The starting design was a 63-residue minibinder of two helices, modelled against a MarR family transcriptional regulator from Micromonosporaceae.

Target sequence: MEGTETAERARLRRDLVDLLNTYSSEAQHIGHAFANQHRLHATDMHALLAVMHAERRGEPLTPGRLGEAIGLTSGATTALIDRLERGGHLRRSRESADRRVVHLRYADAGMALALAFFTPLAPRTDEVMAQFGVDELHTIEKFLQGMIGALTAYRDELRQS

Starting design: SEEERLREQLKELEEMQEEAMRELRDGDVDDEGSSYFALVEMQFIKILMNMIREELERLEREQ

Co-folded model of the target and the binder:
Amino acid sequence: MEGTETAERARLRRDLVDLLNTYSSEAQHIGHAFANQHRLHATDMHALLAVMHAERRGEPLTPGRLGEAIGLTSGATTALIDRLERGGHLRRSRESADRRVVHLRYADAGMALALAFFTPLAPRTDEVMAQFGVDELHTIEKFLQGMIGALTAYRDELRQS
Amino acid sequence: SEEERLREQLKELEEMQEEAMRELRDGDVDDEGSSYFALVEMQFIKILMNMIREELERLEREQ
């Protein structure tokens, strides 16, 4: 009986680690699918995040400030903004009394596209979680927190070198 | 160096990720628009972090 329980624990340890790796890979694939579908590269994503972050703080960026934030020349920044605006992801706004001042905001069409892509996942995962009781979900939460903590600690050690 | 810049960018994204998670947790009461914005922001942070990690792996193999 002890040998059977030990063998089962060893199997579960391997299976749980494999499942976490698979989950992570599937989540990455979903994110890449969004970026590929909309032809968004790393610089595009960086620009979109900078615009979203500034807008959420109530301090929308100008093109000049965006270029500084993402490390691009003024010409490259203009081309990027033009491309993202054509894709429906950004919009230029002349909200200031000085009509020469342009602010950048995340476009409503782009937000709708992102929401339509990402929100359908929630009901699918909710259906899975509905198969578990609250105590079981608490145990899963504790497990995931512990595993995340172990990985974070190891990553911090690697960055110290 | 490019590796140093990318690692600094990852650190900034990790901080943004923590902020976005707090917004989703704390803002789920009444403000649906703010929650949707934070949800999309979270997904974009994850996408960019993965792209940067892939680039760092590529640079390390070439070094």

The binder's second helix formed most of the interface, laying F37, V40, F44, I47, L48 and M51 on a largely helical, nonpolar surface that included target F34, M45, L49, M52 and M111. Polar contacts lay around this patch, among them salt bridges from binder E41 to target R56 and from E14, on the first helix, to target R155 and R159.

All structures were computational predictions, and each effect was calculated from the modelled interface rather than measured. Mutations refer to the binder, and each variant was compared with the baseline, the best design up to that point.

The first variant combined E41L, I47F and M51I. Besides the E41 salt bridge, these altered I47, which lay against target G31, F34 and M45, and M51, which met target H41, A42 and M45. Predicted affinity fell sharply, and the complex could not be modelled reliably. The lost charge, a ring crowding target G31 or a branched replacement for flexible methionine could each have contributed.

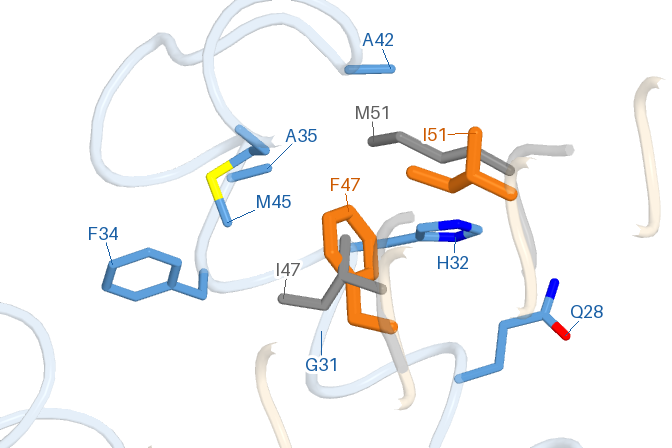
I47F and M51I near target G31, F34, A42 and M45, with old side chains in gray, new ones in orange and target residues in blue. Here and below, any dashes link polar atoms that lie close in one sampled model; only those that persist from model to model count as bonds in the text.

K11R changed a first-helix lysine that only grazed target R159. Predicted binding was essentially unchanged. The arginine found no lasting partner, and a hydrogen bond from binder N50 to target Q28 disappeared. Exchanging positive side chains at the periphery probably offered little.

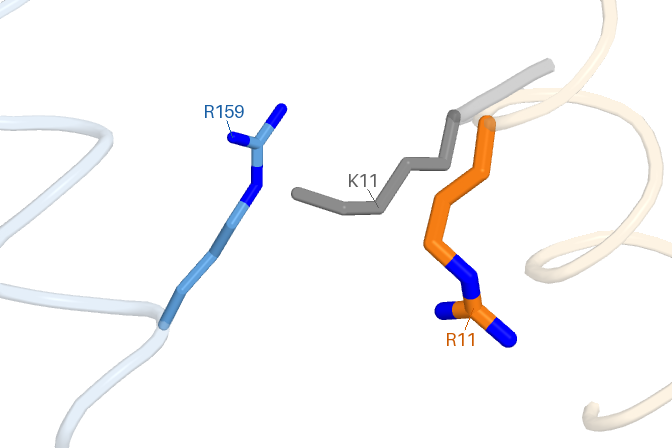
K11R beside target R159.

E14D shortened the glutamate paired with target R155 and R159. The variant was predicted to bind about as well as the baseline. Aspartate kept both salt bridges, suggesting that these flexible arginines could accommodate either acid, and binder E19 gained a salt bridge to target R57.

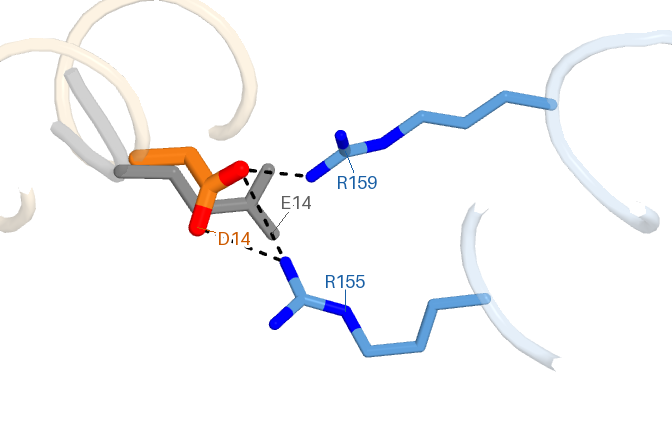
E14D with target R155 and R159.

K11Y, E41W and F44V together replaced the peripheral lysine, the partner of target R56, and a central phenylalanine surrounded by target F34, M45, L48, L49, M52, Y106 and A114. Predicted binding was greatly reduced, with no dependable placement of the binder. Valine may have left the central pocket underfilled, although the bulky, uncharged tryptophan at 41 was also a plausible cause.

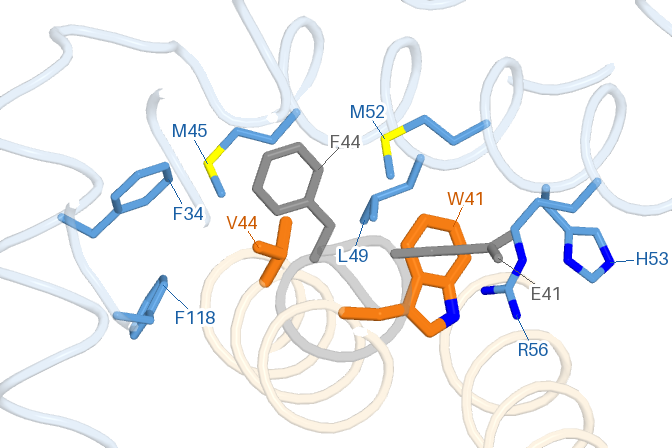
F44V and E41W among target F34, M45, L49, M52 and R56.

E54Q removed the charge from a second-helix glutamate that hydrogen-bonded to target H32. Predicted affinity stayed about level. Glutamine did not maintain that bond, and the link from binder N50 to target Q28 was also lost, so these edge interactions appeared to contribute little.

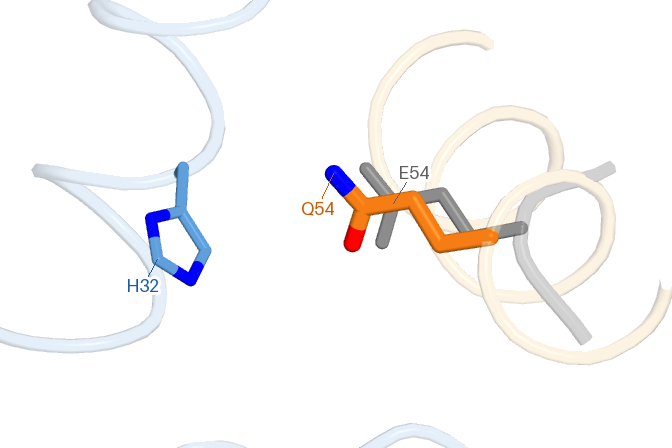
E54Q next to target H32.

The next variant carried M16P, E19V and R53K. On the binder, M16 had rested on target L49 and H53, E19 had brushed target H53, and R53 had no regular partner. There was no appreciable change in predicted binding. P16 and K53 made no persistent contact, V19 skimmed target R56, and binder V40 gained contact with target Y106. Proline usually disturbs a helix, so its tolerance suggested that this stretch did little for the interface.

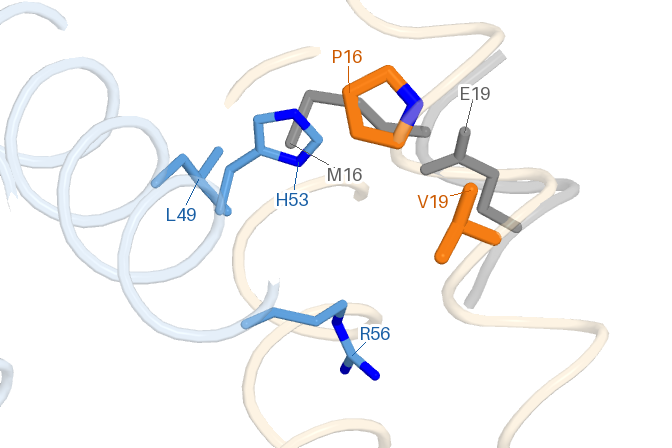
M16P and E19V near target L49, H53 and R56.

E54A cut the partner of target H32 back to a methyl group. This was expected to have little effect on affinity. That hydrogen bond and the one from binder N50 to target Q28 were again absent, supporting the view that both were dispensable.

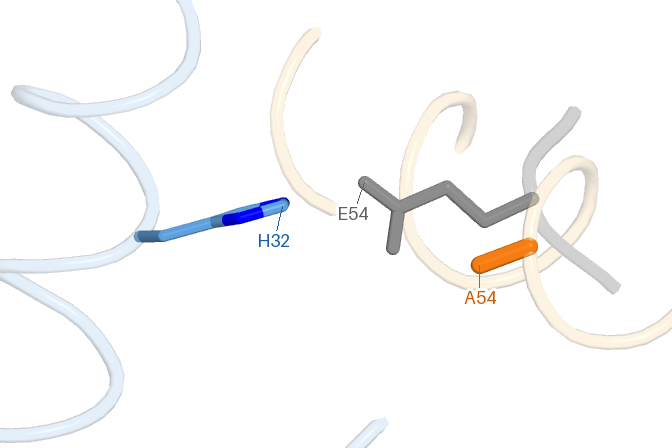
E54A beside target H32.

I45Y placed an aromatic ring where isoleucine had contacted target L49. Predicted binding remained comparable to the baseline. Tyrosine met the same leucine, binder E19 and E23 formed salt bridges with target R57, and binder V40 reached target Y106, while binder F37 lost contact with target R56. The position seemed to have room for a ring without offering it a new partner.

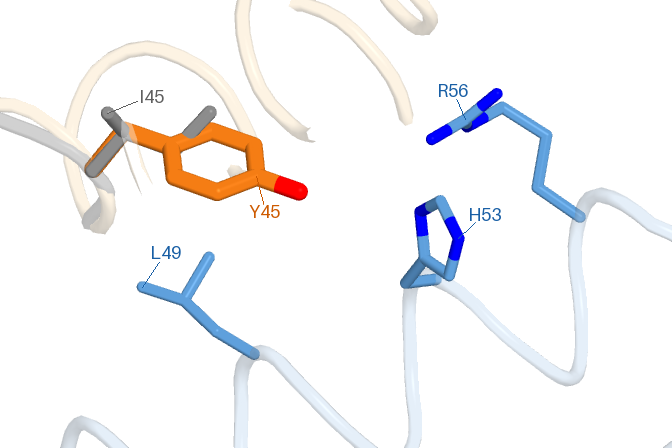
I45Y with target L49, H53 and R56.

L48Y replaced the second-helix leucine seated against target A42, M45, H46 and L49. Predicted affinity rose, and this variant became the baseline. Tyrosine kept all these neighbours and added a hydrogen bond to target H46. Elsewhere, binder V40 gained contact with target Y106 and binder N50 lost its bond to target Q28. The broader ring may have filled the site more completely, with the hydroxyl a second possible contributor.

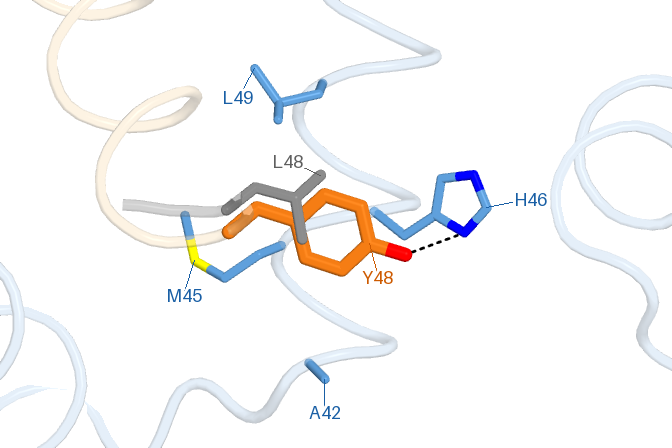
L48Y among target A42, M45, H46 and L49.

K11R was then tested on the Y48 background, where the lysine still lay at the fringe of target R159. Predicted affinity hardly moved. Arginine made the same glancing contact, as might be expected of a conservative change beside a like charge.

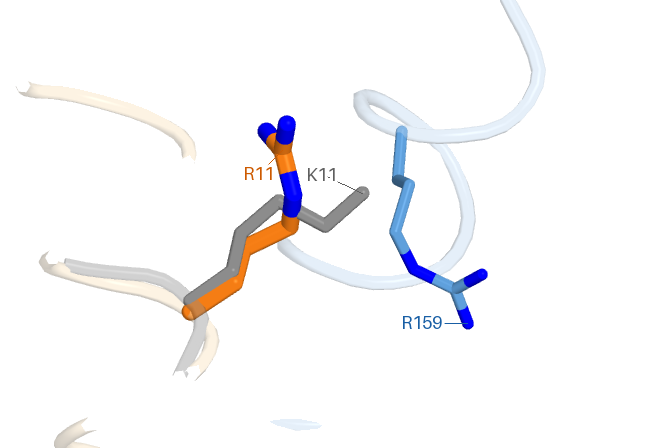
K11R and target R159 on the Y48 background.

Q43R introduced a positive charge where glutamine leaned on target F118. The variant was predicted to bind much like the baseline. Arginine preserved the contact, probably because the aliphatic part of either side chain could lie against the ring.

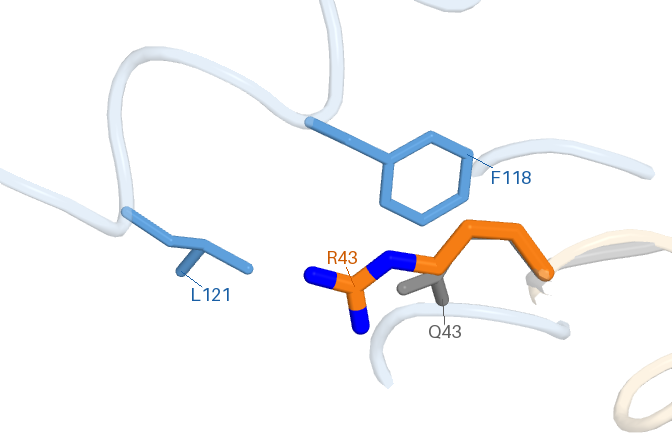
Q43R near target F118 and L121.

E19N, Y36K and E41Q were made together. Binder E19 had been marginally in touch with target H53, Y36 had covered target L115, and E41 had lain against target R56 in a salt bridge. Predicted binding was effectively unchanged. N19 had no consistent partner, K36 still met target L115, and Q41 only brushed target L49, M52 and H53. The salt bridge thus appeared nonessential here, although a new hydrogen bond from binder S34 to target R56 may have compensated.

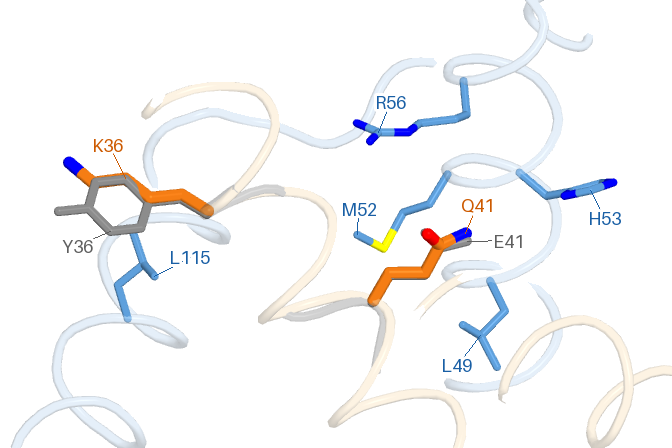
E41Q and Y36K with target L49, M52, H53, R56 and L115.

E18I substituted a nonpolar residue for a first-helix glutamate that did not regularly touch the target. Affinity was predicted to remain similar. Isoleucine also stayed out of contact, so its hydrophobic surface presumably went unused.

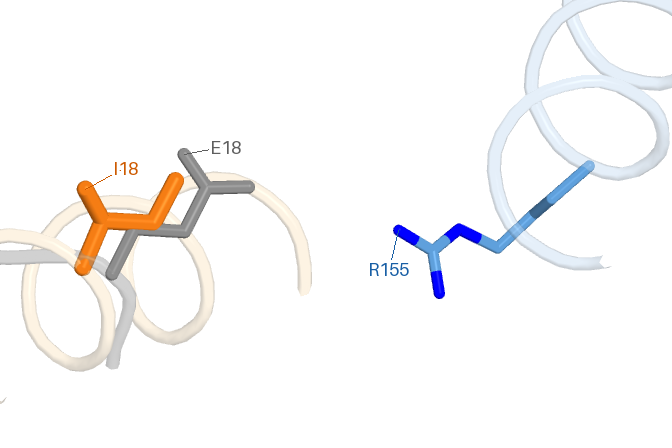
E18I in the vicinity of target R155.

F37W, V40W and F44Y enlarged neighbouring residues on the second helix. F37 had contacted target M52, E55, R56 and M111, V40 had sat among target M52, Y106, M111, A114 and L115, and F44 had occupied the pocket between target F34 and M52. The combination was expected to reduce affinity severely, and it yielded no credible bound arrangement. The added bulk probably overfilled a closely fitted surface, but no single mutation could be blamed.

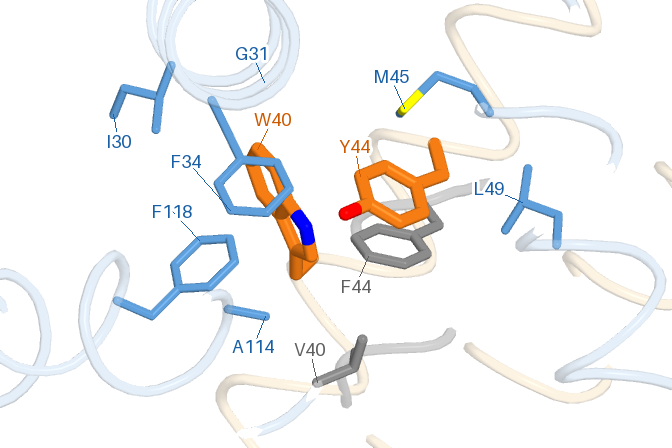
F44Y and V40W near target F34, M45, L49, A114 and F118.

Y48A removed the ring that contacted target A42, M45, H46 and L49, along with its hydrogen bond to H46. The variant was predicted to bind far worse. Alanine scarcely reached target M45 and L49, binder V40 lost target Y106, and binder M51 lost target M45. New polar links, from binder E12 to target H46 and binder E19 to target R57, did not make up the difference. A large side chain at 48 apparently helped to seat the surrounding helix.

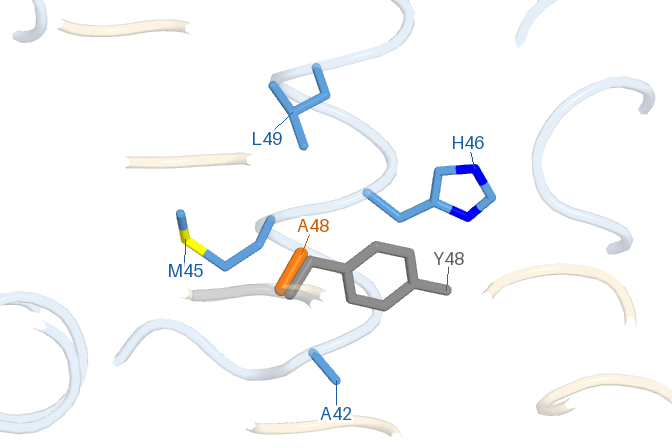
Y48A with target A42, M45, H46 and L49.

Y48F deleted only the hydroxyl through which the tyrosine bonded to target H46. Predicted affinity held roughly steady. Phenylalanine retained the contacts with target A42, M45, H46 and L49 without the hydrogen bond. Taken with the leucine and alanine results, this pointed to the aromatic ring as the likely source of the earlier gain.

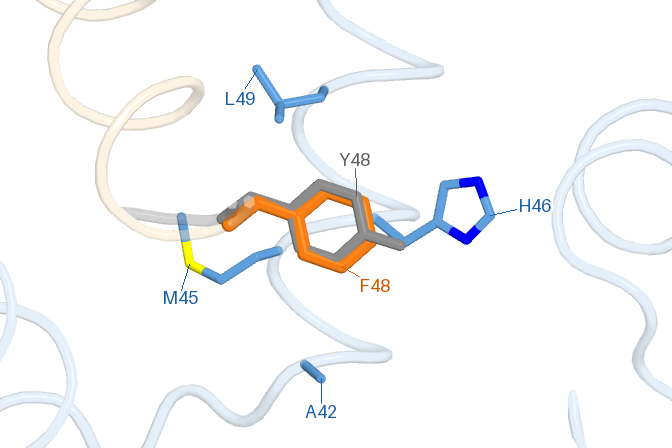
Y48F among target A42, M45, H46 and L49.

Y36W, A38E and E41D altered the tyrosine on target L115, an alanine with no sustained target contact, and the glutamate paired with target R56. Predicted affinity dropped steeply, and the binder's position on the target became uncertain. Since lysine at 36 and glutamine at 41 had been tolerated together, loss of the original side chains seemed an insufficient explanation. Tryptophan's bulk, or the placement of acids at 38 and 41 beside the nonpolar face, may have been responsible.

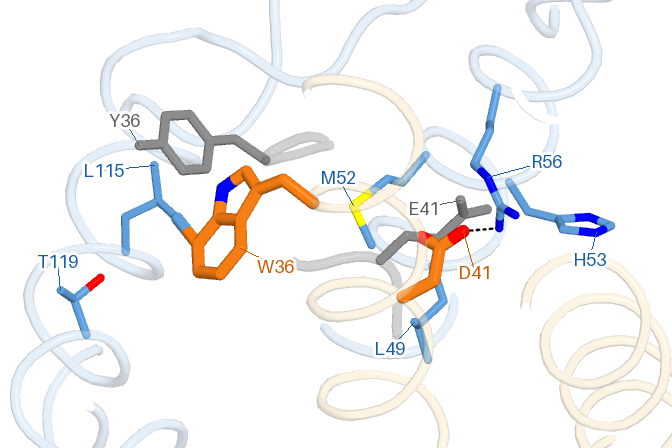
E41D and Y36W near target L49, M52, R56 and L115.

K11R, A20V and S35R changed the lysine bordering target R159 and two small residues that did not engage the target. Predicted binding was improved, and the baseline took on all three mutations. V20 lightly touched target R56, while R11 and R35 had no stable partners, so the contacts did not explain the gain. K11R alone had been neutral, which hinted at a role for the other mutations or the combination.

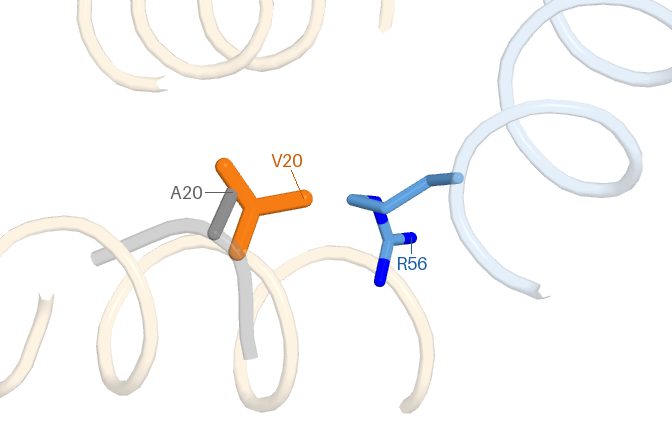
A20V beside target R56.

E15D, Q17R and Q43E affected two first-helix residues clear of the target and the glutamine on target F118. The set was expected neither to enhance nor to reduce affinity appreciably. D15 and R17 remained uninvolved, E43 still lay on target F118, and binder E14 picked up a salt bridge to target R155. Charge at 43 again appeared to matter little.

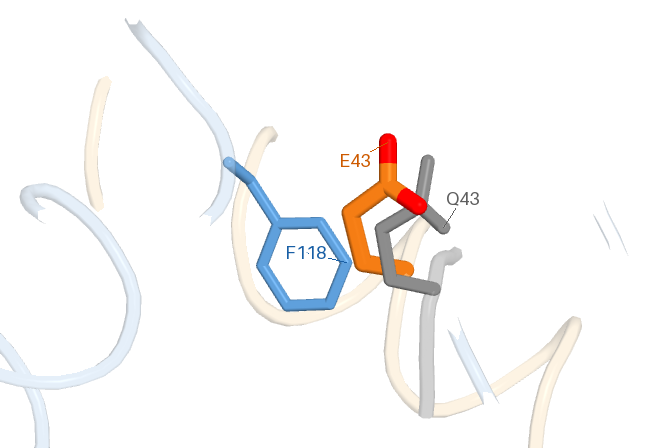
Q43E against target F118.

The best design overall carried K11R, A20V, S35R and L48Y. It was predicted to bind better than the starting design, and its interface was modelled with confidence.

Final design: SEEERLREQLRELEEMQEEVMRELRDGDVDDEGSRYFALVEMQFIKIYMNMIREELERLEREQ

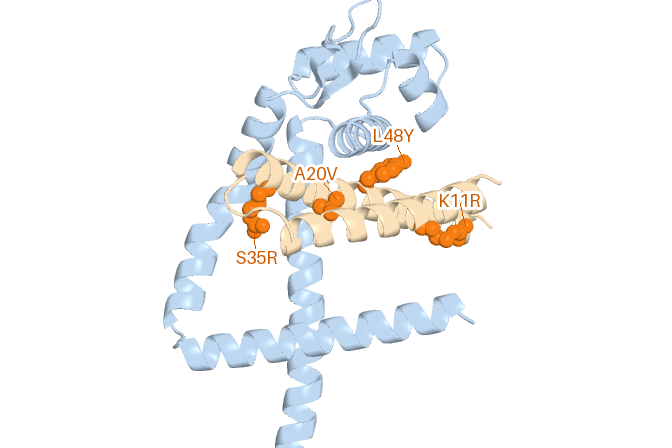
The whole final complex, with the target in pale blue, the binder in pale orange and side chains that differ from the start as orange spheres.

Overall, the predictions favored a helix presenting a closely fitted nonpolar face to this target. The clearest preference was for an aromatic residue at binder position 48, either tyrosine or phenylalanine, against target A42, M45, H46 and L49. Leucine was less favorable there, and alanine much less so. The rest of the face comprised binder F37 and V40 around target M52 and M111, F44 in the central pocket, and I47 and M51 beside target M45. The predictions favored keeping these side chains at their original size and shape, although they were only ever changed in combinations.

The margins were more permissive. Binder position 43 accepted long side chains of differing charge, 45 accepted isoleucine or tyrosine, and 14 accepted either acid. The hydrogen bonds from binder N50 and E54 could be lost at little predicted cost. At 41, glutamate or glutamine was compatible with predicted binding, whereas leucine, tryptophan and aspartate appeared only in strongly disfavored combinations. The changes to avoid, on these predictions, were emptying the site at 48 and reshaping several residues of the central face at once.